Client: My target is a phage tail protein from Glutamicibacter, possibly just one domain of it. Its sequence is MAIELPVLATPYPSMYPIYNLSQFLSPGIVTTATGGEFSVWGQITPNLVMVSLRVNPSAIANEATGNILEGLPDEFKPVVNTPDSALQGIFLMTDGRVWKRSYSETGWYLADRTEVSCMFTAPRRAA

My starting design is a 64-residue minibinder: SYSAKEQLEILIKEFFGNGKSLEAIIKEYGLDPEDARAILSFFIRMSQVNPGMKKLKKEVLKNQ

A model of the two together, with the target as the first chain:
């Protein structure tokens, strides 16, 4: 079972590749706003799917919902919708999306988010 | 046991906050060694390419 995605280069061996997931960015989500400093990475282990991202999601209004990533391969679909580790109302979804909820009911640290960093650690679907 | 999110929080708190070795944390909390290593390794590696992970670490350590 080979995943055909770009991998993060590393000078030392790794049991589980870290994949570049930037091809799955939803329209309008920016990772290169200031010279390529934003990124989307994922890793799959026997029990876990993990995703880390740093994106500018300002194309999605604070009061709106919307996708940050979509079309993730099945290997990155967790068994349960999983909030990000900082509990910012961003979820890794069972259907292969990273999805932002409306913030009209809750505040973030800032009223408008032009830089969002998340990590998801989620239970993996059985192969 | 612990959810994957809880395992990350435990690892940040004990490894970075309390200076415990990964092996000691695994033993104390009954974690799956492969999962714990993978979570911590991914977090450390992502901290090199995503400065927002520093904020996540700070938030977890603040809740001691």
């Amino acid at each position: 079972m080979a995943i055909e995605l770009p991998v993060l280069a590393t000078p030392y061996p790794s049991m589980y590749p870290i994949y570049n997931l930037s091809q799955f960015l939803s329209p309008g989500i920016v990772t290169t706003a200031t010279g390529g400093e934003f990124s989307v990475w994922g890793q799959i282990t026997p029990n876990l799917v993990m995703v880390s991202l740093r994106v500018n999601p300002s194309a999605i209004a604070n009061e709106a919902t919307g996708n940050i990533l979509e079309g993730l391969p099945d290997e990155f679909k967790p068994v349960v919708n999983t909030p990000d580790s900082a509990l910012q109302g961003i979820f890794l979804m069972t259907d292969g999306r990273v999805w932002k909820r409306s913030y009209s009911e809750t505040g973030w640290y800032l009223a408008d988010r032009t830089e969002v960093s998340c990590m998801f650690t989620a239970p993996r679907r059985a192969a | 046991s612990y959810s994957a999110k809880e395992q990350l929080e435990i690892l940040i708190k004990e490894f970075f906050g309390n200076g415990k070795s990964l092996e000691a944390i695994i033993k104390e909390y009954g974690l799956d060694p492969e999962d714990a290593r993978a979570i911590l390794s991914f977090f450390i590696r992502m901290s090199q390419v995503n400065p927002g992970m520093k904020k996540l670490k700070k938030e977890v350590l603040k809740n001691q």

Where does it sit?

Consultant: The structures and binding effects I describe are all computed rather than measured, so they may be mistaken. The site spans target strands carrying Trp41, Met50, Ser52, Ser117 and Met119, with loops beside them. The binder lays its third helix across this surface, flanked by its first and fourth. We compare each mutant with the working design, the best so far.

Client: The binder's Leu8, in the first helix, rests against target Met119. Would L8I outcompete the starting design?

Consultant: No, it would plausibly lose. Isoleucine still reaches Met119, but binder Ala4 loses target Ala122. Branching nearer the backbone may shift the helix, though the contacts give no clear explanation.

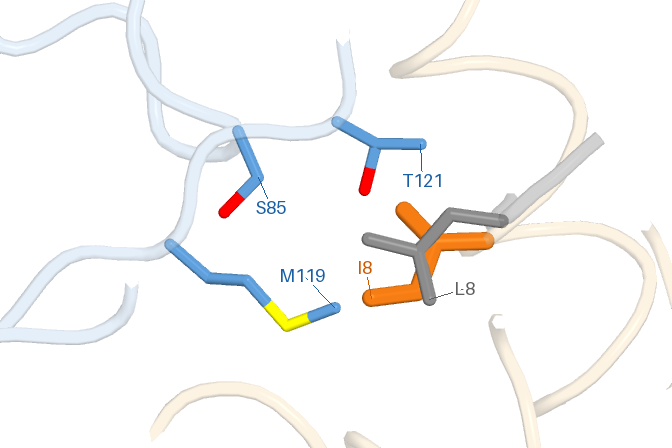
L8I near target Ser85, Met119 and Thr121, with the old side chain gray, the new one orange and target residues blue. Only one of the repeated predictions is pictured each time, with dashes for its possible hydrogen bonds; only those that persist from model to model count as bonds in the text.

Client: Met46, in the binder's third helix, lies against target Ile18, Trp41 and Ser52. My colleague thinks M46W binds more poorly. Is that true?

Consultant: The prediction agrees, by a large margin. The mutant finds no reliable placement on the target. A rigid double ring probably cannot fit where the slender, flexible methionine does.

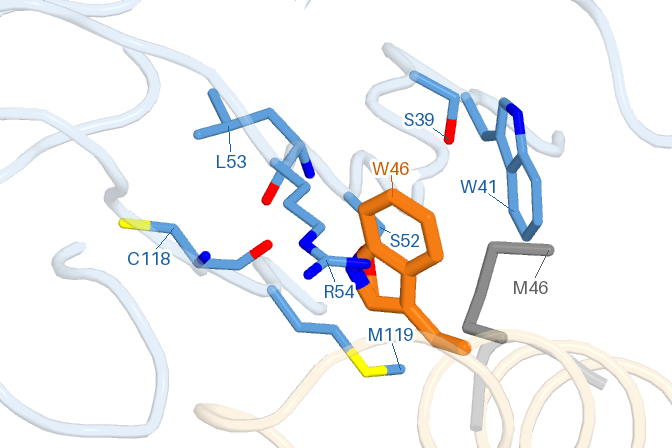
M46W with target Trp41, Ser52, Arg54 and Met119.

Client: On the same helix, Phe42 nestles among target Ile18, Gly42, Gln43, Met50, Val51, Ser52 and Met119. Is F42L likely to hurt?

Consultant: Yes, the predicted damage is severe, and no convincing complex emerges. Leucine is hydrophobic too, so I suspect this pocket needs the size and flat shape of the phenyl ring.

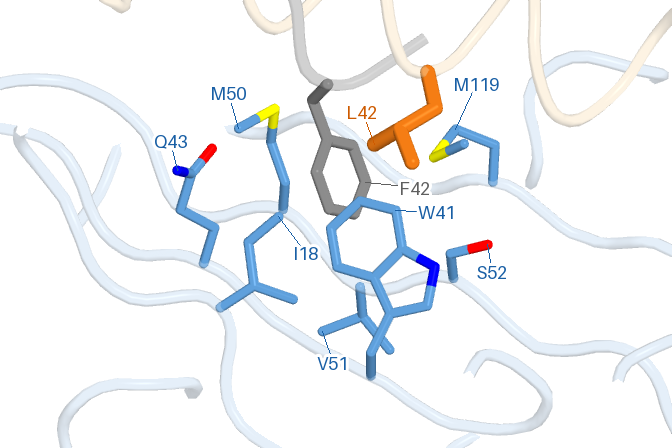
F42L with target Ile18, Gln43, Met50 and Met119.

Client: The binder's loop residue Asn50 hydrogen-bonds to target Ser117 and the Leu53 backbone, and leans on Arg54. Would N50S beat the working design?

Consultant: No, I expect it to bind more weakly. Serine only grazes target Ser39 and Arg54, and both hydrogen bonds disappear. It seems too short to bridge the strands as asparagine's amide does.

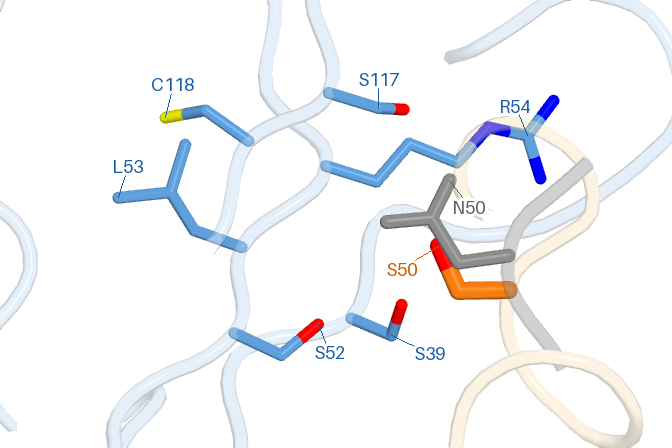
N50S with target Ser39, Leu53, Arg54 and Ser117.

Client: Leu56, in the binder's fourth helix, touches target Ser85 and Ala86. Is my colleague right that L56P weakens binding?

Consultant: Yes, drastically in the prediction, which leaves its position on the target uncertain. Proline lacks the backbone NH that a helix uses for hydrogen bonding, so it probably distorts this segment.

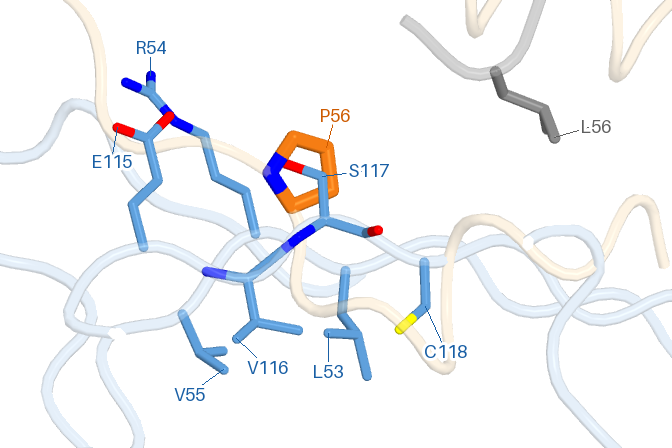
L56P laid onto the earlier design's pose, with target Arg54, Val116, Ser117 and Cys118.

Client: Asp35, early in the binder's third helix, hydrogen-bonds to target Asn47 and also touches Leu48. Could D35V harm the interaction?

Consultant: Yes, it likely does great harm. Valine cannot make that bond and merely brushes target Thr45 and Leu48. New contacts appear elsewhere, but binder Phe42 loses target Met119 and binder Ile39 loses target Thr121. The aspartate may hold the helix in register.

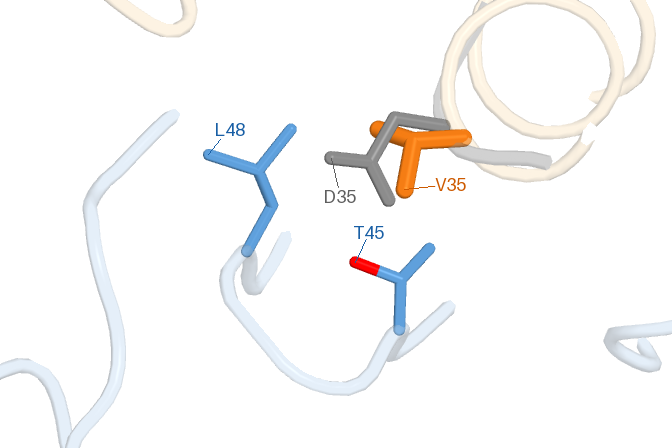
D35V with target Thr45 and Leu48, the old binder laid onto the new pose.

Client: Back to binder Phe42, in its pocket between target Ile18, Met50 and Met119. Would F42V win out over the working design?

Consultant: No, it is predicted to lose heavily, with no dependable binding arrangement. Valine is smaller even than leucine and presumably leaves much of the pocket empty.

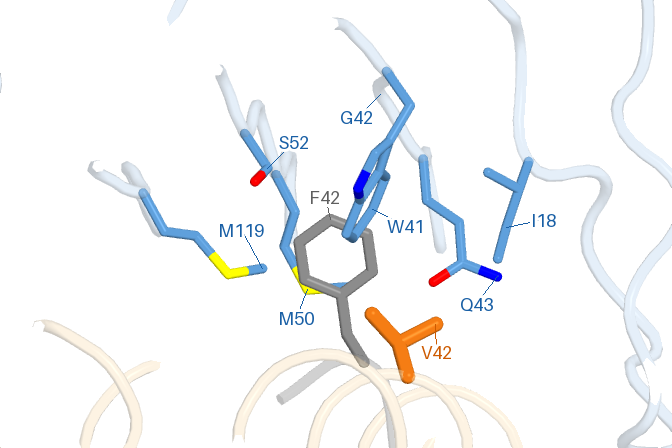
F42V with target Ile18, Gln43, Met50 and Met119.

Client: My colleague also expects poorer binding from L56I, replacing the binder leucine beside target Ser85 and Ala86. Do you agree?

Consultant: No, it is predicted to bind more strongly. Ile56 lies against target Ser117, Cys118 and Met119, while binder Val60 picks up Ser85. Binder Lys5 gains a backbone hydrogen bond with target Thr121, and binder Lys55 no longer sits near the like-charged target Arg113. Isoleucine's shape may seat the helix better on the strand. L56I joins the working design.

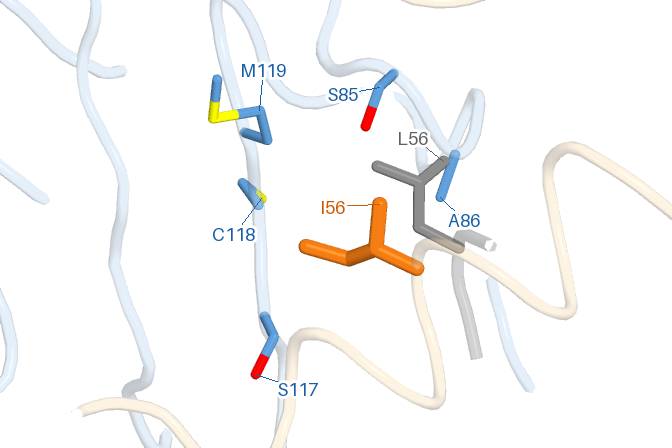
L56I with target Ser85, Ala86, Ser117, Cys118 and Met119.

Client: Ala38, in the binder's third helix, only just reaches target Gln43, Thr45 and Met50. Is adding A38N likely to hurt?

Consultant: No, the prediction is that it helps. Asparagine rests against target Tyr16 and Thr45, and binder Phe15, Leu22 and Arg37 all gain contact with target Tyr12, although binder Arg45 loses its hydrogen bond to the target's Ala9 backbone. The larger, polar side chain may fill spare room and help settle the Tyr12 loop against the binder. The working design now carries A38N/L56I.

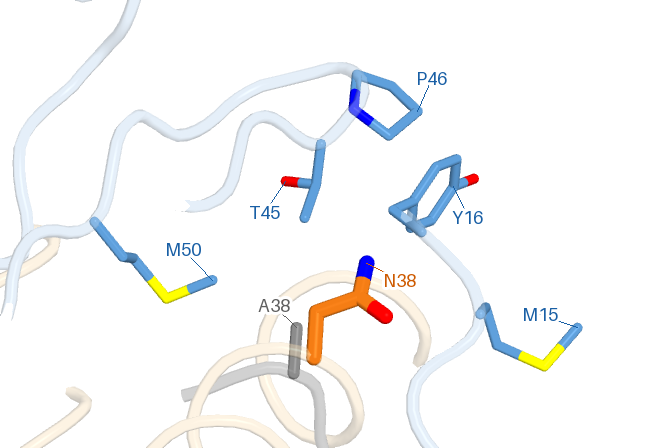
A38N with target Met15, Tyr16, Thr45 and Met50.

Client: Arg45, further along that helix, now touches target Leu5, Leu8 and Ile18 and hydrogen-bonds to the Pro6 backbone. Would R45T outcompete the working design?

Consultant: Plausibly not; they look evenly matched. Threonine keeps only Ile18, but binder Ile44 gains target Tyr12 and binder Gln48 bonds to the target's Ala9 backbone. Those gains may offset the losses. The working design keeps arginine.

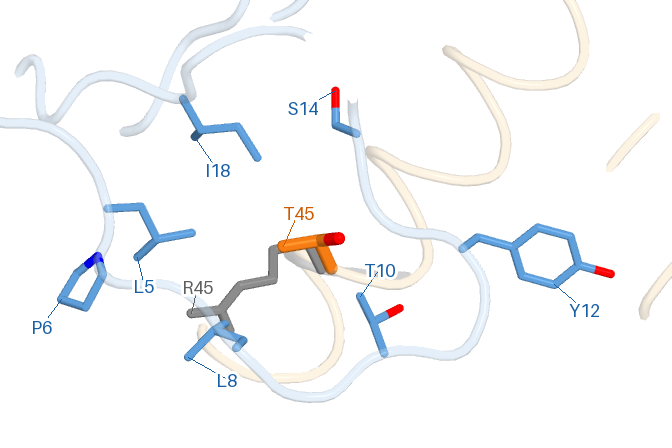
R45T with target Leu5, Pro6, Leu8 and Ile18.

Client: Phe15, in the binder's first helix, sits against target Tyr12. Does F15E bind more poorly, as my colleague believes?

Consultant: Yes, that is the predicted result. Glutamate makes no lasting contact with the target, and binder Leu22, Arg37 and Leu40 lose Tyr12 too. A charge probably spoils the largely nonpolar cradle around that ring.

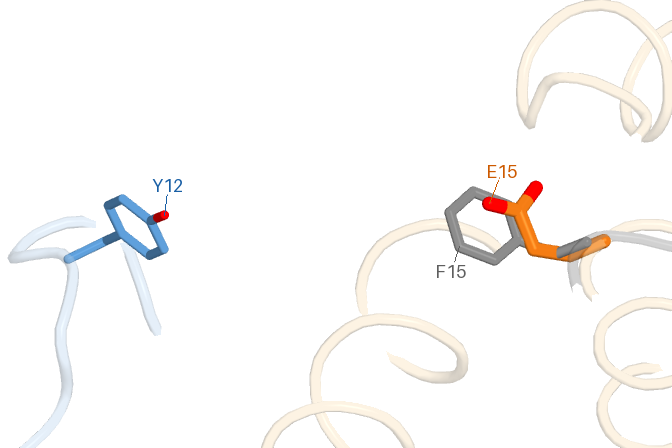
F15E with target Tyr12.

Client: Is F42I likely to hurt? The binder's phenylalanine still spans target Ile18, Gln43, Met50, Val51, Ser52 and Met119.

Consultant: Yes, I expect a large loss. Isoleucine touches target Ile18, Trp41 and Gln43 but misses both methionines, and binder Phe15, Leu22 and Arg37 let go of target Tyr12. Like leucine and valine, it seems unable to fill the ring's space.

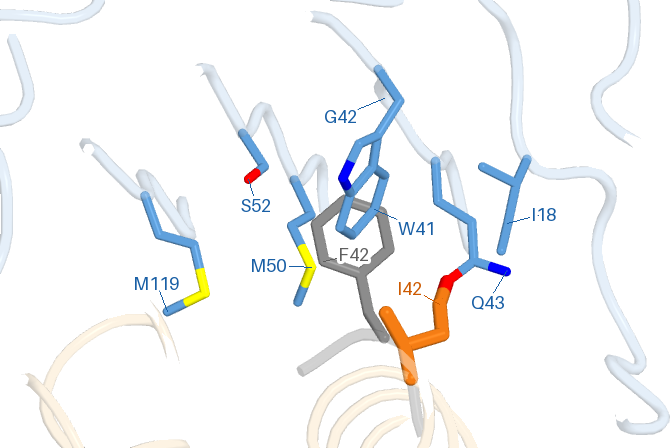
F42I with target Ile18, Trp41, Gln43 and Met50.

Client: Binder Asn50 now hydrogen-bonds to target Ser52, Ser117 and the Leu53 backbone. Would N50Q have the edge on the working design?

Consultant: No, it would plausibly fall far behind. Glutamine still bonds to target Ser52 and reaches the Ser52 and Arg54 backbones, but the bonds to Ser117 and Leu53 go, as do contacts with target Tyr12. The extra methylene probably puts the amide in the wrong place, so simply making hydrogen bonds seems insufficient.

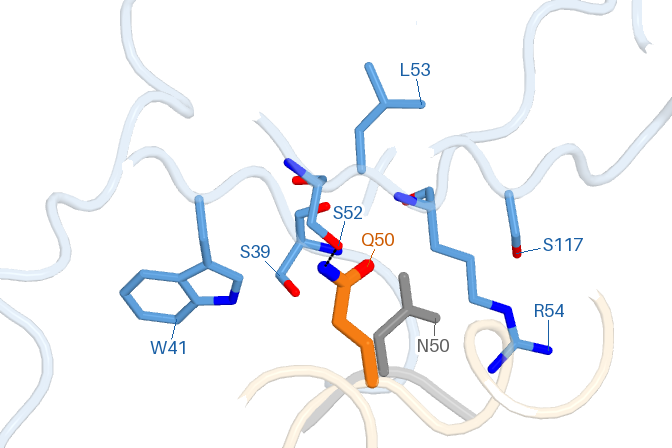
N50Q with target Trp41, Ser52, Leu53, Arg54 and Ser117.

Client: F42W puts a larger ring where binder Phe42 meets target Ile18, Met50 and Met119. My colleague expects weaker binding. Is that so?

Consultant: Yes, much weaker by prediction. Tryptophan keeps all of phenylalanine's partners and adds target Trp41 and Gly42, so the contacts alone don't explain it. Crowding is my guess, which would mean the pocket is selective about both size and shape.

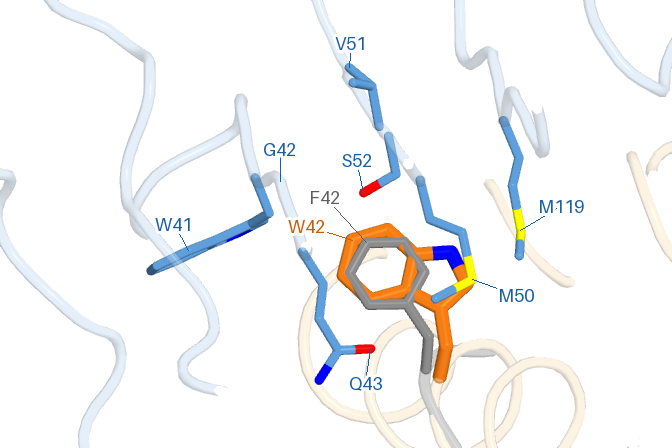
F42W with target Trp41, Gly42, Met50 and Met119.

Client: Lys5, near the start of the binder's first helix, now touches target Pro83. Would K5S damage the interaction?

Consultant: No, it probably stays about the same. Serine gives up Pro83 and hydrogen-bonds to the target's Thr121 backbone, while binder Arg37 loses target Tyr12. The long, charged side chain appears dispensable, but with no gain the working design keeps it.

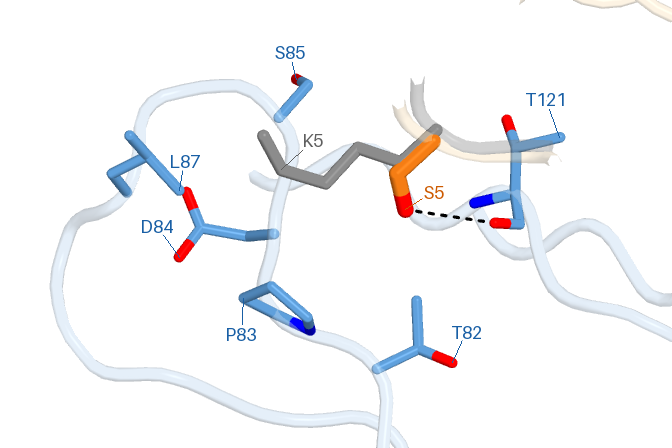
K5S with target Pro83, Ser85 and Thr121.

Client: Would N50Y outcompete the working design? It replaces the binder amide that links target Ser52, Leu53 and Ser117.

Consultant: No, it is predicted to bind far more weakly. Tyrosine lies against target Leu53 and Arg54 without any of those hydrogen bonds, and contacts with target Tyr12 are lost again. Bulk apparently cannot substitute for a well-placed amide.

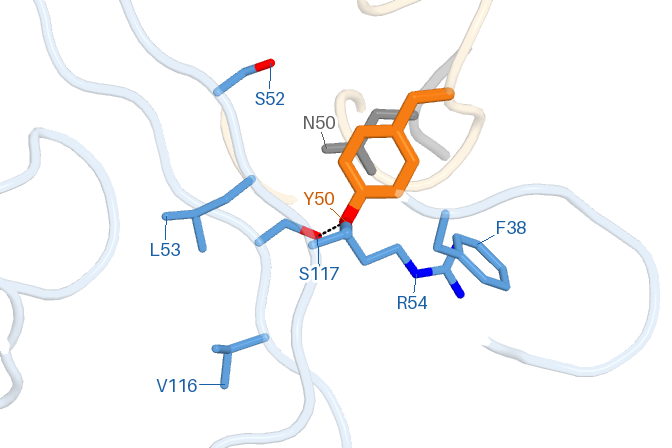
N50Y with target Ser52, Leu53, Arg54 and Ser117.

Client: Pro51 opens the binder's fourth helix and rests on target Arg54. Is my colleague right that P51S binds more poorly?

Consultant: Yes, the predicted drop is large, and the mutant has no trustworthy placement. That modest contact hardly explains it. Proline's rigidity may set the turn that positions binder Asn50 and the helix after it.

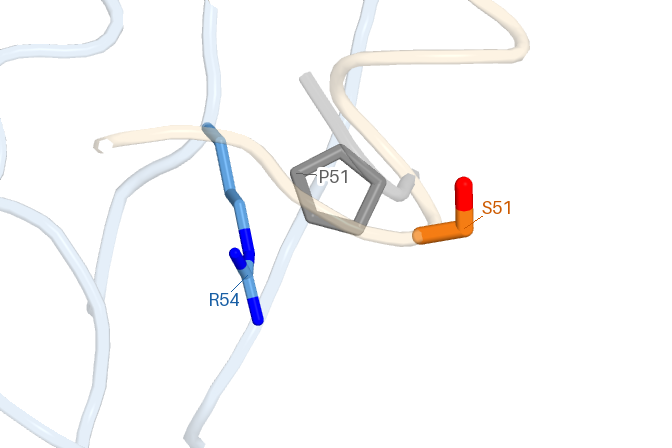
P51S laid onto the earlier design's pose, with target Arg54.

Client: Which design comes out best overall?

Consultant: The one carrying A38N/L56I. It is predicted to bind far better than the start, and its modelled interface is confident. Its sequence is SYSAKEQLEILIKEFFGNGKSLEAIIKEYGLDPEDARNILSFFIRMSQVNPGMKKIKKEVLKNQ

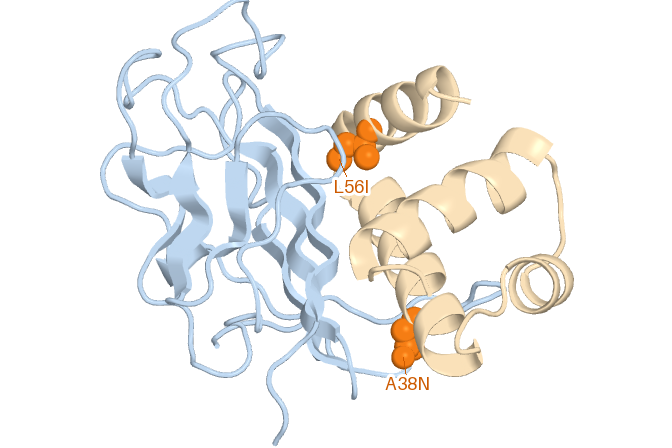
The whole final complex, with the target pale blue, the binder pale orange and side chains that differ from the start as orange spheres.

Client: So what does this target want from a binder?

Consultant: The predictions favor a close fit along the strands. At binder position 42 they want phenylalanine, in the pocket lined by target Ile18, Met50 and Met119, and at 46 flexible methionine over tryptophan. They favor precise polar anchors at either end of that helix: Asp35 for target Asn47, and Asn50 for target Ser52, Leu53 and Ser117, with Pro51 following.

Around that core, they prefer binder Leu8 and Ile56 against target Met119, binder Asn38 beside target Tyr16 and Thr45, and binder Phe15 against target Tyr12. Binder positions 5 and 45 look more forgiving, though each is tested with just one swap.

They argue against aliphatic or larger aromatic residues at binder position 42, a shorter, longer or aromatic replacement for Asn50, valine at 35, glutamate at 15, losing the proline at 51 and introducing one at 56. Even a swap that keeps the chemistry can be costly in these models when it changes the shape.